The target is a glutathione-dependent formaldehyde-activating protein (GFA) from Sphingomonadales. Its binding site is made mostly of beta strands, with contributions from nearby loops and helices, and mixes charged, polar and hydrophobic side chains.

Target sequence: MSLAAACLCGATRYILAEPIGDVVLCHCRQCRRANGGAFNVAVLAETANVRFEARDAVREFESSPGKYRAFCSRCGSPVYSRRDDLPGVLRLRGGLIDDLPPPRRLTEAYREDGWDWLA

Starting minibinder, 73 residues: QRLKRKLLLPAAEMEELMARIVAKLGDVPNPDDHDDFARLIAAFYADEAPNGKIVVGTQRVGDEPHLRIEIYN

Here is the predicted structure of the unmutated complex.
Amino acid sequence: MSLAAACLCGATRYILAEPIGDVVLCHCRQCRRANGGAFNVAVLAETANVRFEARDAVREFESSPGKYRAFCSRCGSPVYSRRDDLPGVLRLRGGLIDDLPPPRRLTEAYREDGWDWLA
Amino acid sequence: QRLKRKLLLPAAEMEELMARIVAKLGDVPNPDDHDDFARLIAAFYADEAPNGKIVVGTQRVGDEPHLRIEIYN
Repeated sequence: MSLAAACLCGATRYILAEPIGDVVLCHCRQCRRANGGAFNVAVLAETANVRFEARDAVREFESSPGKYRAFCSRCGSPVYSRRDDLPGVLRLRGGLIDDLPPPRRLTEAYREDGWDWLA
Repeated sequence: QRLKRKLLLPAAEMEELMARIVAKLGDVPNPDDHDDFARLIAAFYADEAPNGKIVVGTQRVGDEPHLRIEIYN
């Protein structure tokens, strides 16, 4: 089975093969700022399992040496992150994925950097 | 879910864990790449929580930051 994903404006779209990879909920400041939210929902994916239907608007920002954060240049939606030293791996932004199922493994990371009024 | 194990690792023990992660998984952890570092720690302990939750973060013990790992099952 597969899952459809799209940015806010629809200019960036992909299909993700199931089963999905592990999910990290990361509350660190970098993730909050990069994604504009309380935490990042990072879905681990091998690039071979991600088929872009449209990616011409995708641009990347090198947020630290060798780490890139991709976004849709038309609407700003964060799309994924990747590292040069982890070829073939994307960390997808779960909010773009329609009907994201519960992952087999969930990791909550750096909750102490988050806001304590979140449940 | 029930807390199965809690670890508080000072820097020297964190470095030992990082070496064990490389040995077991083949990937080099980077503590400054927070979400991927947490992912690798979770993968390392996956056998202890196959369908559970893993929590990764930092906790100070006195003035020293420690790596905090909680494993729920």

The starting binder meets the target mainly through its second helix, the loop before that helix, and its second strand. Each design below is made from the best one so far, called the working design, and compared with it. All structures and binding outcomes here come from a structure prediction model, not from measurement.

## Design 1: H34E, A42R, V56I

With H34E, A42R and V56I together, the design ranks far lower. Originally, the binder's second helix rests His34 against target Cys28 and Tyr110, and Ala42 against target Thr107, while strand residue Val56 pairs its backbone with target Glu108 and Tyr110. The variant cannot be placed reliably on the target, and no single edit can be blamed. The start remains the working design.

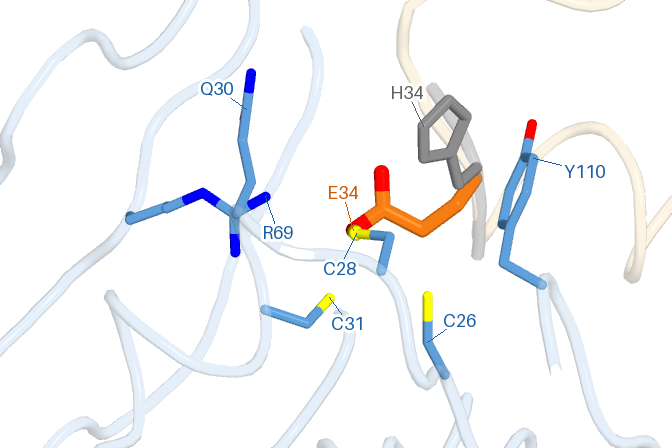
H34E near target Cys28, Gln30 and Tyr110, with the old side chain in gray, the new one in orange and target residues in blue. The close-ups each come from a single predicted structure, whose polar contacts are dashed; some don't hold up in repeat predictions, and the text doesn't count them.

## Design 2: R39Y, P50Y, K53Y

R39Y, P50Y and K53Y make a much poorer predicted binder. Arg39, on the second helix, had leaned on target Leu44, while loop residue Pro50 grazed target Arg104 and strand residue Lys53 grazed target Leu106 and Glu108. No convincing complex emerges. The aromatic rings may be hard to accommodate, but their individual effects are unknown.

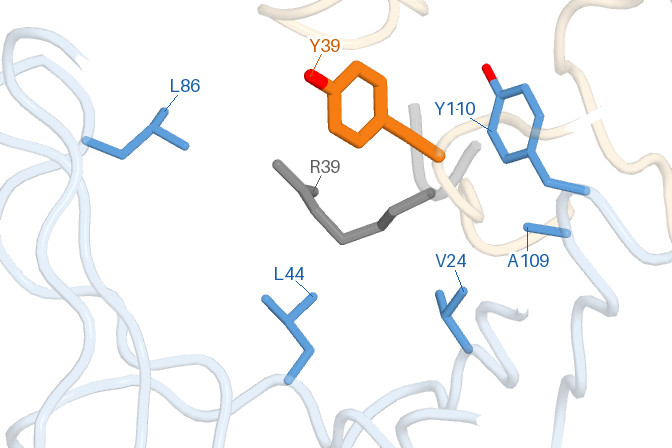
R39Y, with the variant laid onto the earlier design's pose, near target Val24, Leu44 and Leu86.

## Design 3: A43R, G52Y, I54V

After A43R, G52Y and I54V, predicted binding is essentially unchanged. Helix position 43 and loop position 52 only brush the target, before and after. On the strand, Val54 keeps the backbone hydrogen bonds that Ile54 made with target Leu106 and Glu108, as might be expected when one strand-favoring side chain replaces another. The edits are not kept.

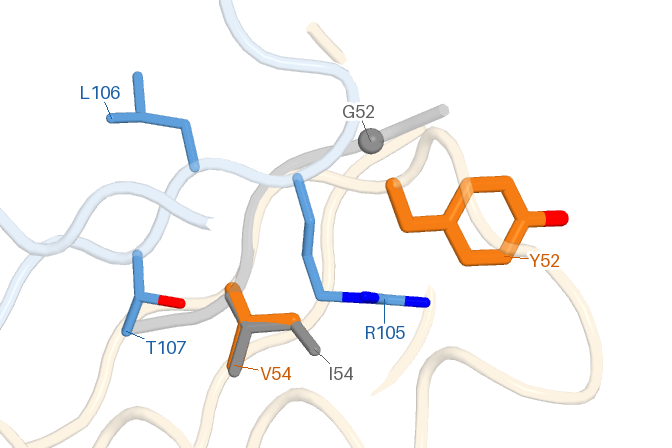
I54V and G52Y beside target Arg105, Leu106 and Thr107.

## Design 4: V56Y

V56Y comes out behind in the prediction. The tyrosine preserves the strand's backbone pairing with target Glu108 and Tyr110 and adds packing against target Ala109 and Tyr110. Other contacts appear too, including hydrogen bonds from the binder's backbone to target Arg105. These gains do not explain the drop, a reminder that a busier interface need not rank higher.

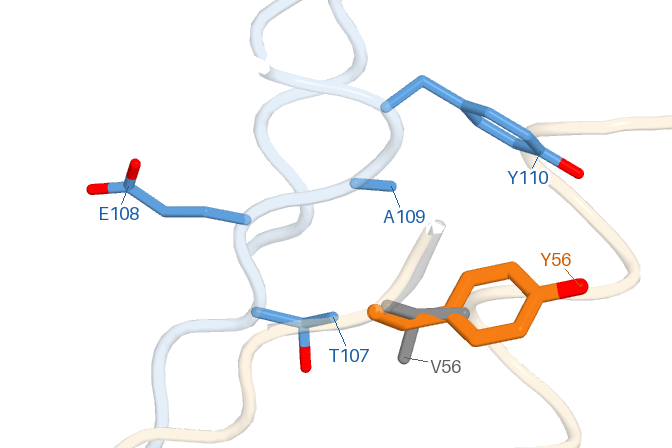
V56Y alongside target Glu108, Ala109 and Tyr110.

## Design 5: R39L, A43G, N51Q

The combination of R39L, A43G and N51Q is predicted to be harmless. Binder position 39 trades target Leu44 for Val24 and Arg91, Gly43 has no lasting contact, and loop residue Gln51 still skims target Arg104. The binder's Asp33 and Asp35 lose some salt bridges but reach target Ser64 and Arg69, respectively. Gains and losses may cancel, and the working design stays put.

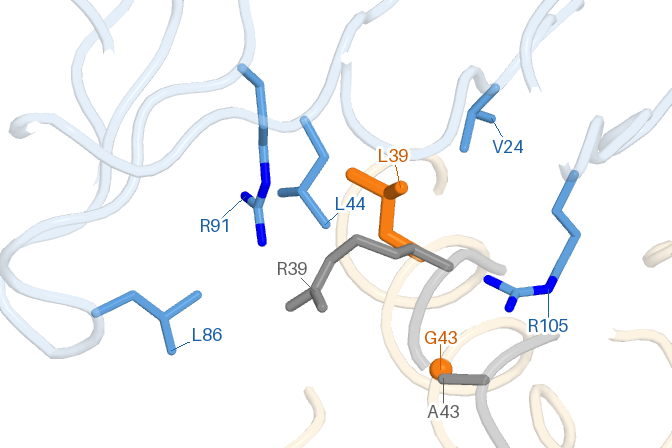
R39L and A43G with target Val24, Leu44, Arg91 and Arg105.

## Design 6: V56W

V56W sharply reduces predicted binding. Valine sat within the backbone pairing to target Glu108 and Tyr110, and with tryptophan the model finds no dependable binding arrangement. Taken with the milder loss for tyrosine, this suggests that large aromatic rings fit poorly at this strand position.

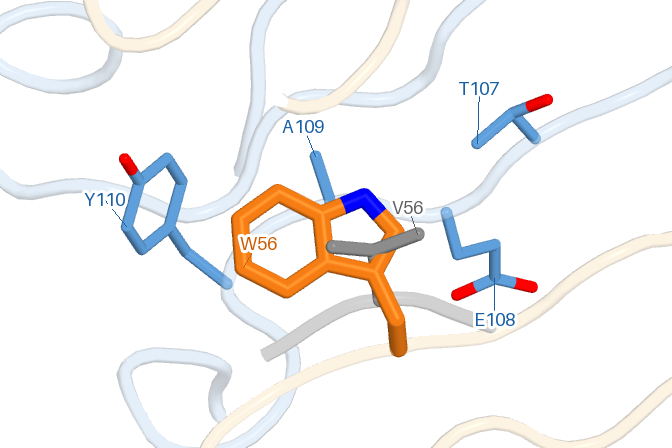
V56W next to target Thr107, Glu108, Ala109 and Tyr110.

## Design 7: K53R

K53R ranks higher and joins the working design. The lysine, on the binder's second strand, made glancing contact with target Leu106 and Glu108. Arginine keeps the positive charge and only grazes Leu106, so the contacts offer no clear reason for the improvement.

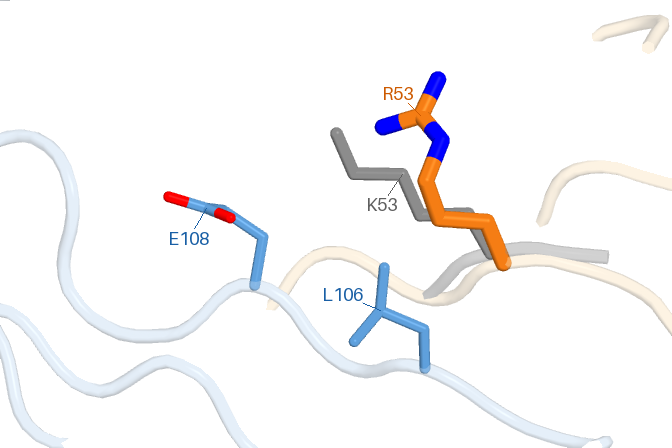
K53R near target Leu106 and Glu108.

## Design 8: D35E

D35E leaves predicted binding about where it was. On the second helix, Asp35 touched target Cys26 and Cys31 and formed salt bridges with target Lys67 and Arg91. Glutamate, longer by one carbon, keeps those bridges, adds another to target Arg93, and hydrogen-bonds to target Asn40 and Ser81. Either acid seems to suit this basic patch, and the working design retains aspartate.

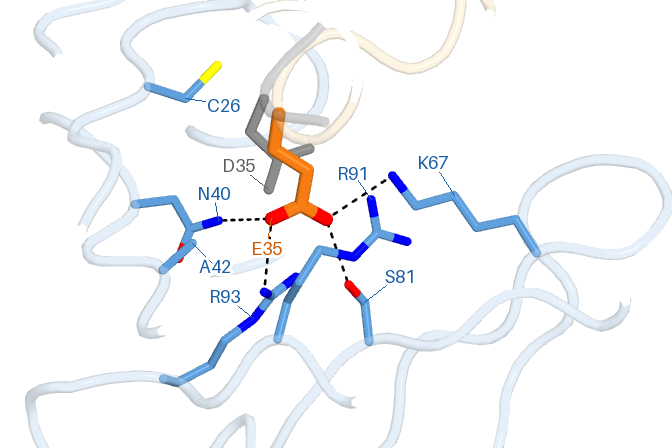
D35E among target Asn40, Lys67, Ser81, Arg91 and Arg93.

## Design 9: D36F

D36F is predicted to be harmful. Helix residue Asp36 formed a salt bridge with target Arg91, whereas phenylalanine lies against target Arg83 and Leu86. Its neighbor Asp35 also loses touch with target Cys31. The new packing probably cannot make up for removing a negative charge from such positive surroundings.

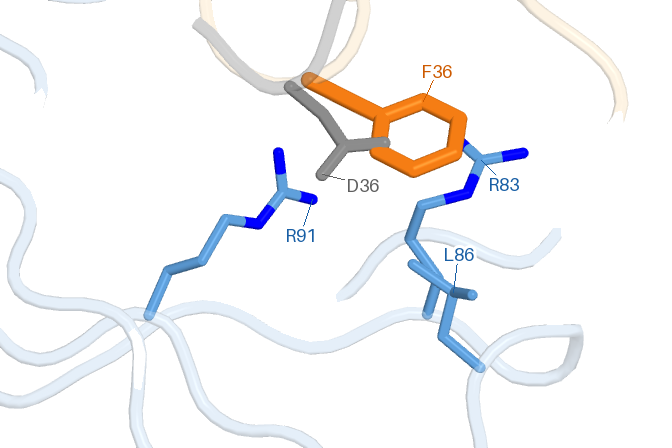
D36F with target Arg83, Leu86 and Arg91.

## Design 10: T58N

With T58N, the design ranks about level and is set aside. Threonine and asparagine make the same backbone hydrogen bond to target Glu112. Because this strand position engages through its main chain, the side chain likely matters little.

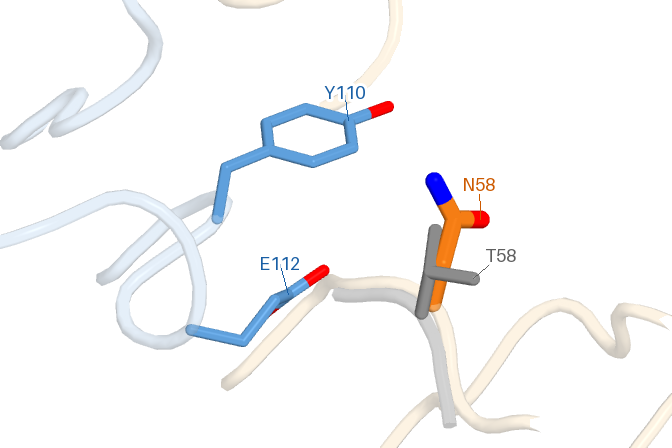
T58N beside target Tyr110 and Glu112.

## Design 11: D27V, D35E, R53K

D27V, D35E and R53K together improve predicted binding, and all are carried forward. In the loop, Val27 settles against target Leu86, which aspartate only brushed in the working design. Glu35 hydrogen-bonds to target Asn40 and Ser81, and the position's salt bridges shift from target Lys67 and Arg91 to Lys67, Arg69 and Arg93. Position 53 returns to a lightly touching lysine, while neighboring Gly52 gains backbone pairing with target Leu106.

Valine is a natural partner for leucine, but D27V is not tested alone, and D35E by itself was neutral. The credit belongs to the combination.

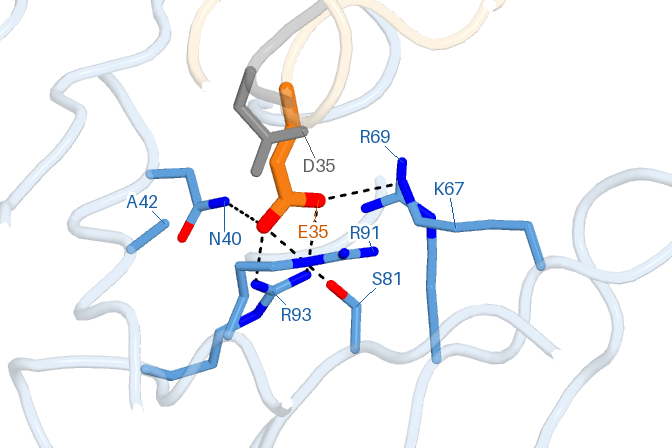
D35E surrounded by target Asn40, Lys67, Arg69, Ser81 and Arg93.

## Design 12: V56I

V56I is predicted to be harmless, and valine stays. Isoleucine holds the backbone bonds to target Glu108 and Tyr110 and adds contact with target Thr107. Like valine, it branches close to the backbone, a shape that suits strands. This points toward H34E, A42R or both as the trouble in design 1, although the working design has since changed.

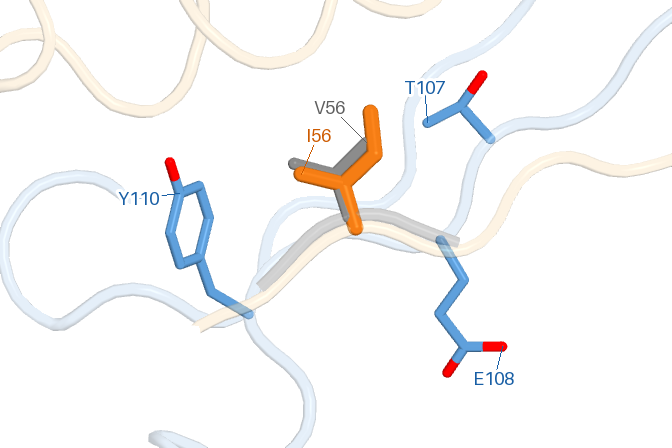
V56I near target Thr107, Glu108 and Tyr110.

## Design 13: E35R

E35R falls far behind in the prediction. Glutamate had salt bridges to target Lys67, Arg69 and Arg93, plus hydrogen bonds to target Asn40 and Ser81. With arginine, the binder has no trustworthy placement. Since both acids work here, the likely cause is a bulky positive side chain facing a cluster of positive charges.

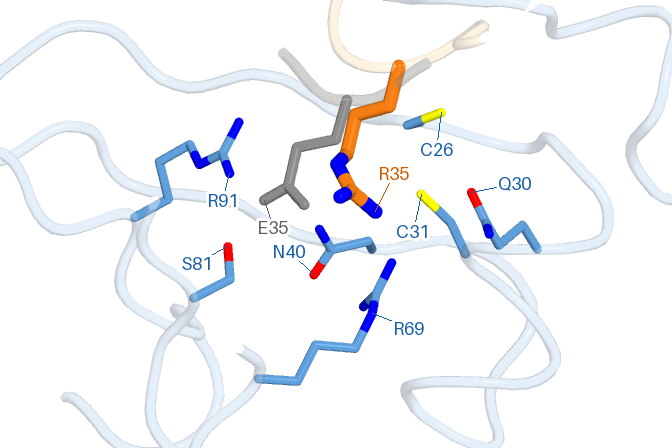
E35R among target Asn40, Arg69, Ser81 and Arg91.

## Design 14: D32R

Predicted binding is about the same with D32R, which is not adopted. This loop residue hydrogen-bonds to target Gln30 through its backbone, and arginine does likewise. Unlike at position 35, there is no salt bridge to lose, which may be why reversing the charge is tolerated.

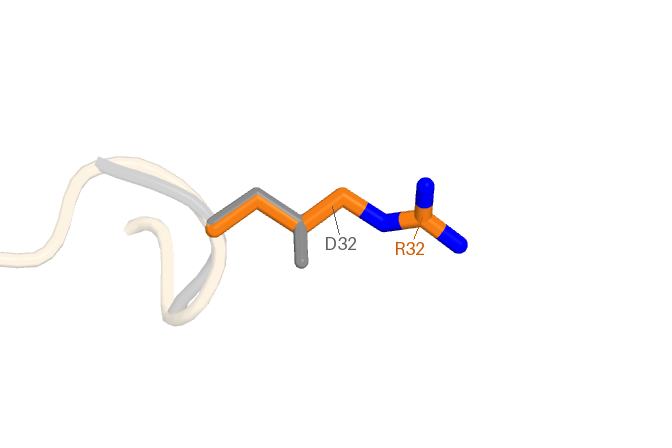
D32R, with no target residue close enough to be drawn.

## Design 15: V55R

V55R comes out neither ahead nor behind. On the second strand, valine hardly reached target Glu108, while arginine forms a salt bridge with it. Other contacts reshuffle: binder Asp33 swaps target Arg83 for Arg91, and binder Ala49 loses its hydrogen bond to target Arg105. The changes may offset one another, and the working design keeps valine.

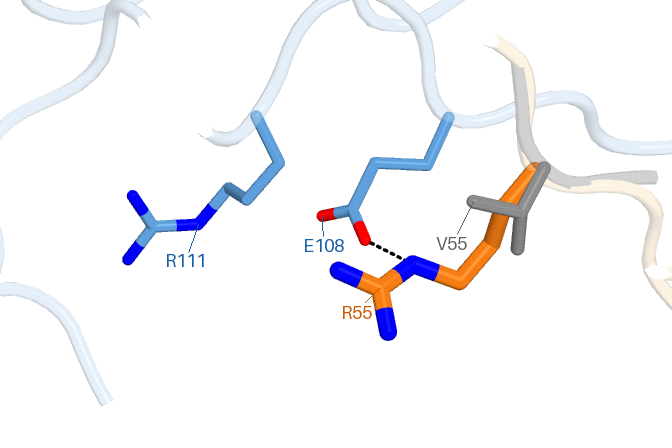
V55R with target Glu108 and Arg111.

## Design 16: L40D

L40D gives a far better predicted binder and becomes part of the working design. Leu40, on the second helix, had no consistent contact with the target, but aspartate forms a salt bridge with target Arg83. Binder Asp33 gives up its own bridge to that arginine, Val27 moves from target Leu86 to Asp85, and the backbone of binder Val28 hydrogen-bonds to Asp85 as well. The gain plausibly comes from extending the helix's acidic surface to match more of the target's basic patch.

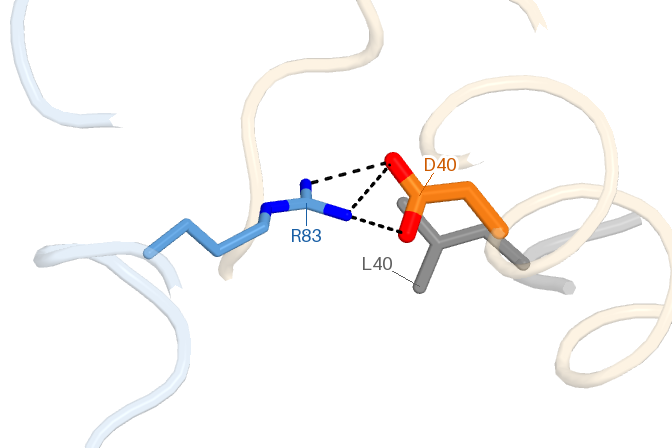
L40D beside target Arg83.

## Design 17: M18R, V27P, T58V

M18R, V27P and T58V leave the ranking practically unchanged and are not kept. Position 18, on the first helix, makes no sustained target contact either way. Pro27 rests on target Asp85 as valine did, though binder Val28 loses its hydrogen bond there. Val58 retains the backbone bond to target Glu112, again suggesting freedom in that side chain.

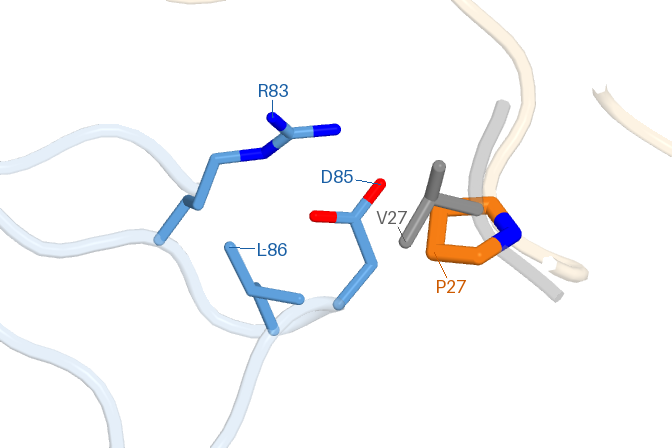
V27P near target Arg83, Asp85 and Leu86.

## What the predictions favor

The best overall is design 16, which ranks far above the start and differs from it by D27V, D35E and L40D.

Final sequence: QRLKRKLLLPAAEMEELMARIVAKLGVVPNPDDHEDFARDIAAFYADEAPNGKIVVGTQRVGDEPHLRIEIYN

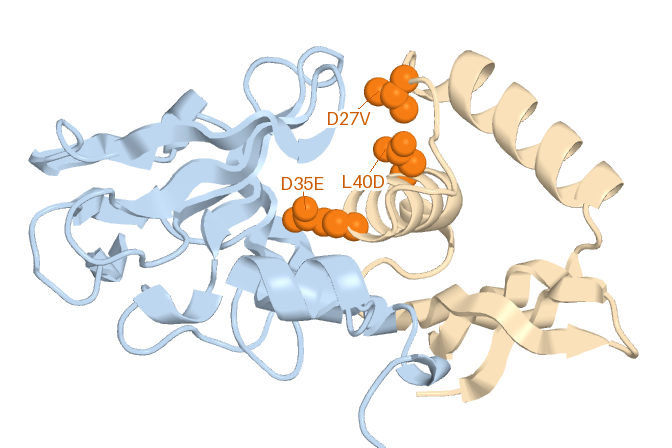
The whole final complex, with the target in pale blue, the binder in pale orange and side chains that differ from the start as orange spheres.

The predictions favor an acidic helix facing the target's Lys67, Arg69, Arg83, Arg91 and Arg93. That means glutamate or aspartate at binder position 35 and aspartate at 36 and 40, supported by Asp33 in the preceding loop. Nearby, the binder's His34 lies against target Cys28 and Tyr110, its Ala42 against Thr107, and its Arg39 against Leu44 and Leu86. These were only edited in groups, so their requirements are less certain, though leucine appears acceptable at 39.

They also favor a strand running along target Arg104 to Glu112, held by backbone hydrogen bonds from binder positions 52, 54, 56 and 58. Valine or isoleucine suits 54 and 56, while 58 accepts threonine, asparagine or valine. The changes to avoid, by these predictions, are a positive charge at 35, an aromatic ring in place of the acid at 36, and a large aromatic side chain at 56.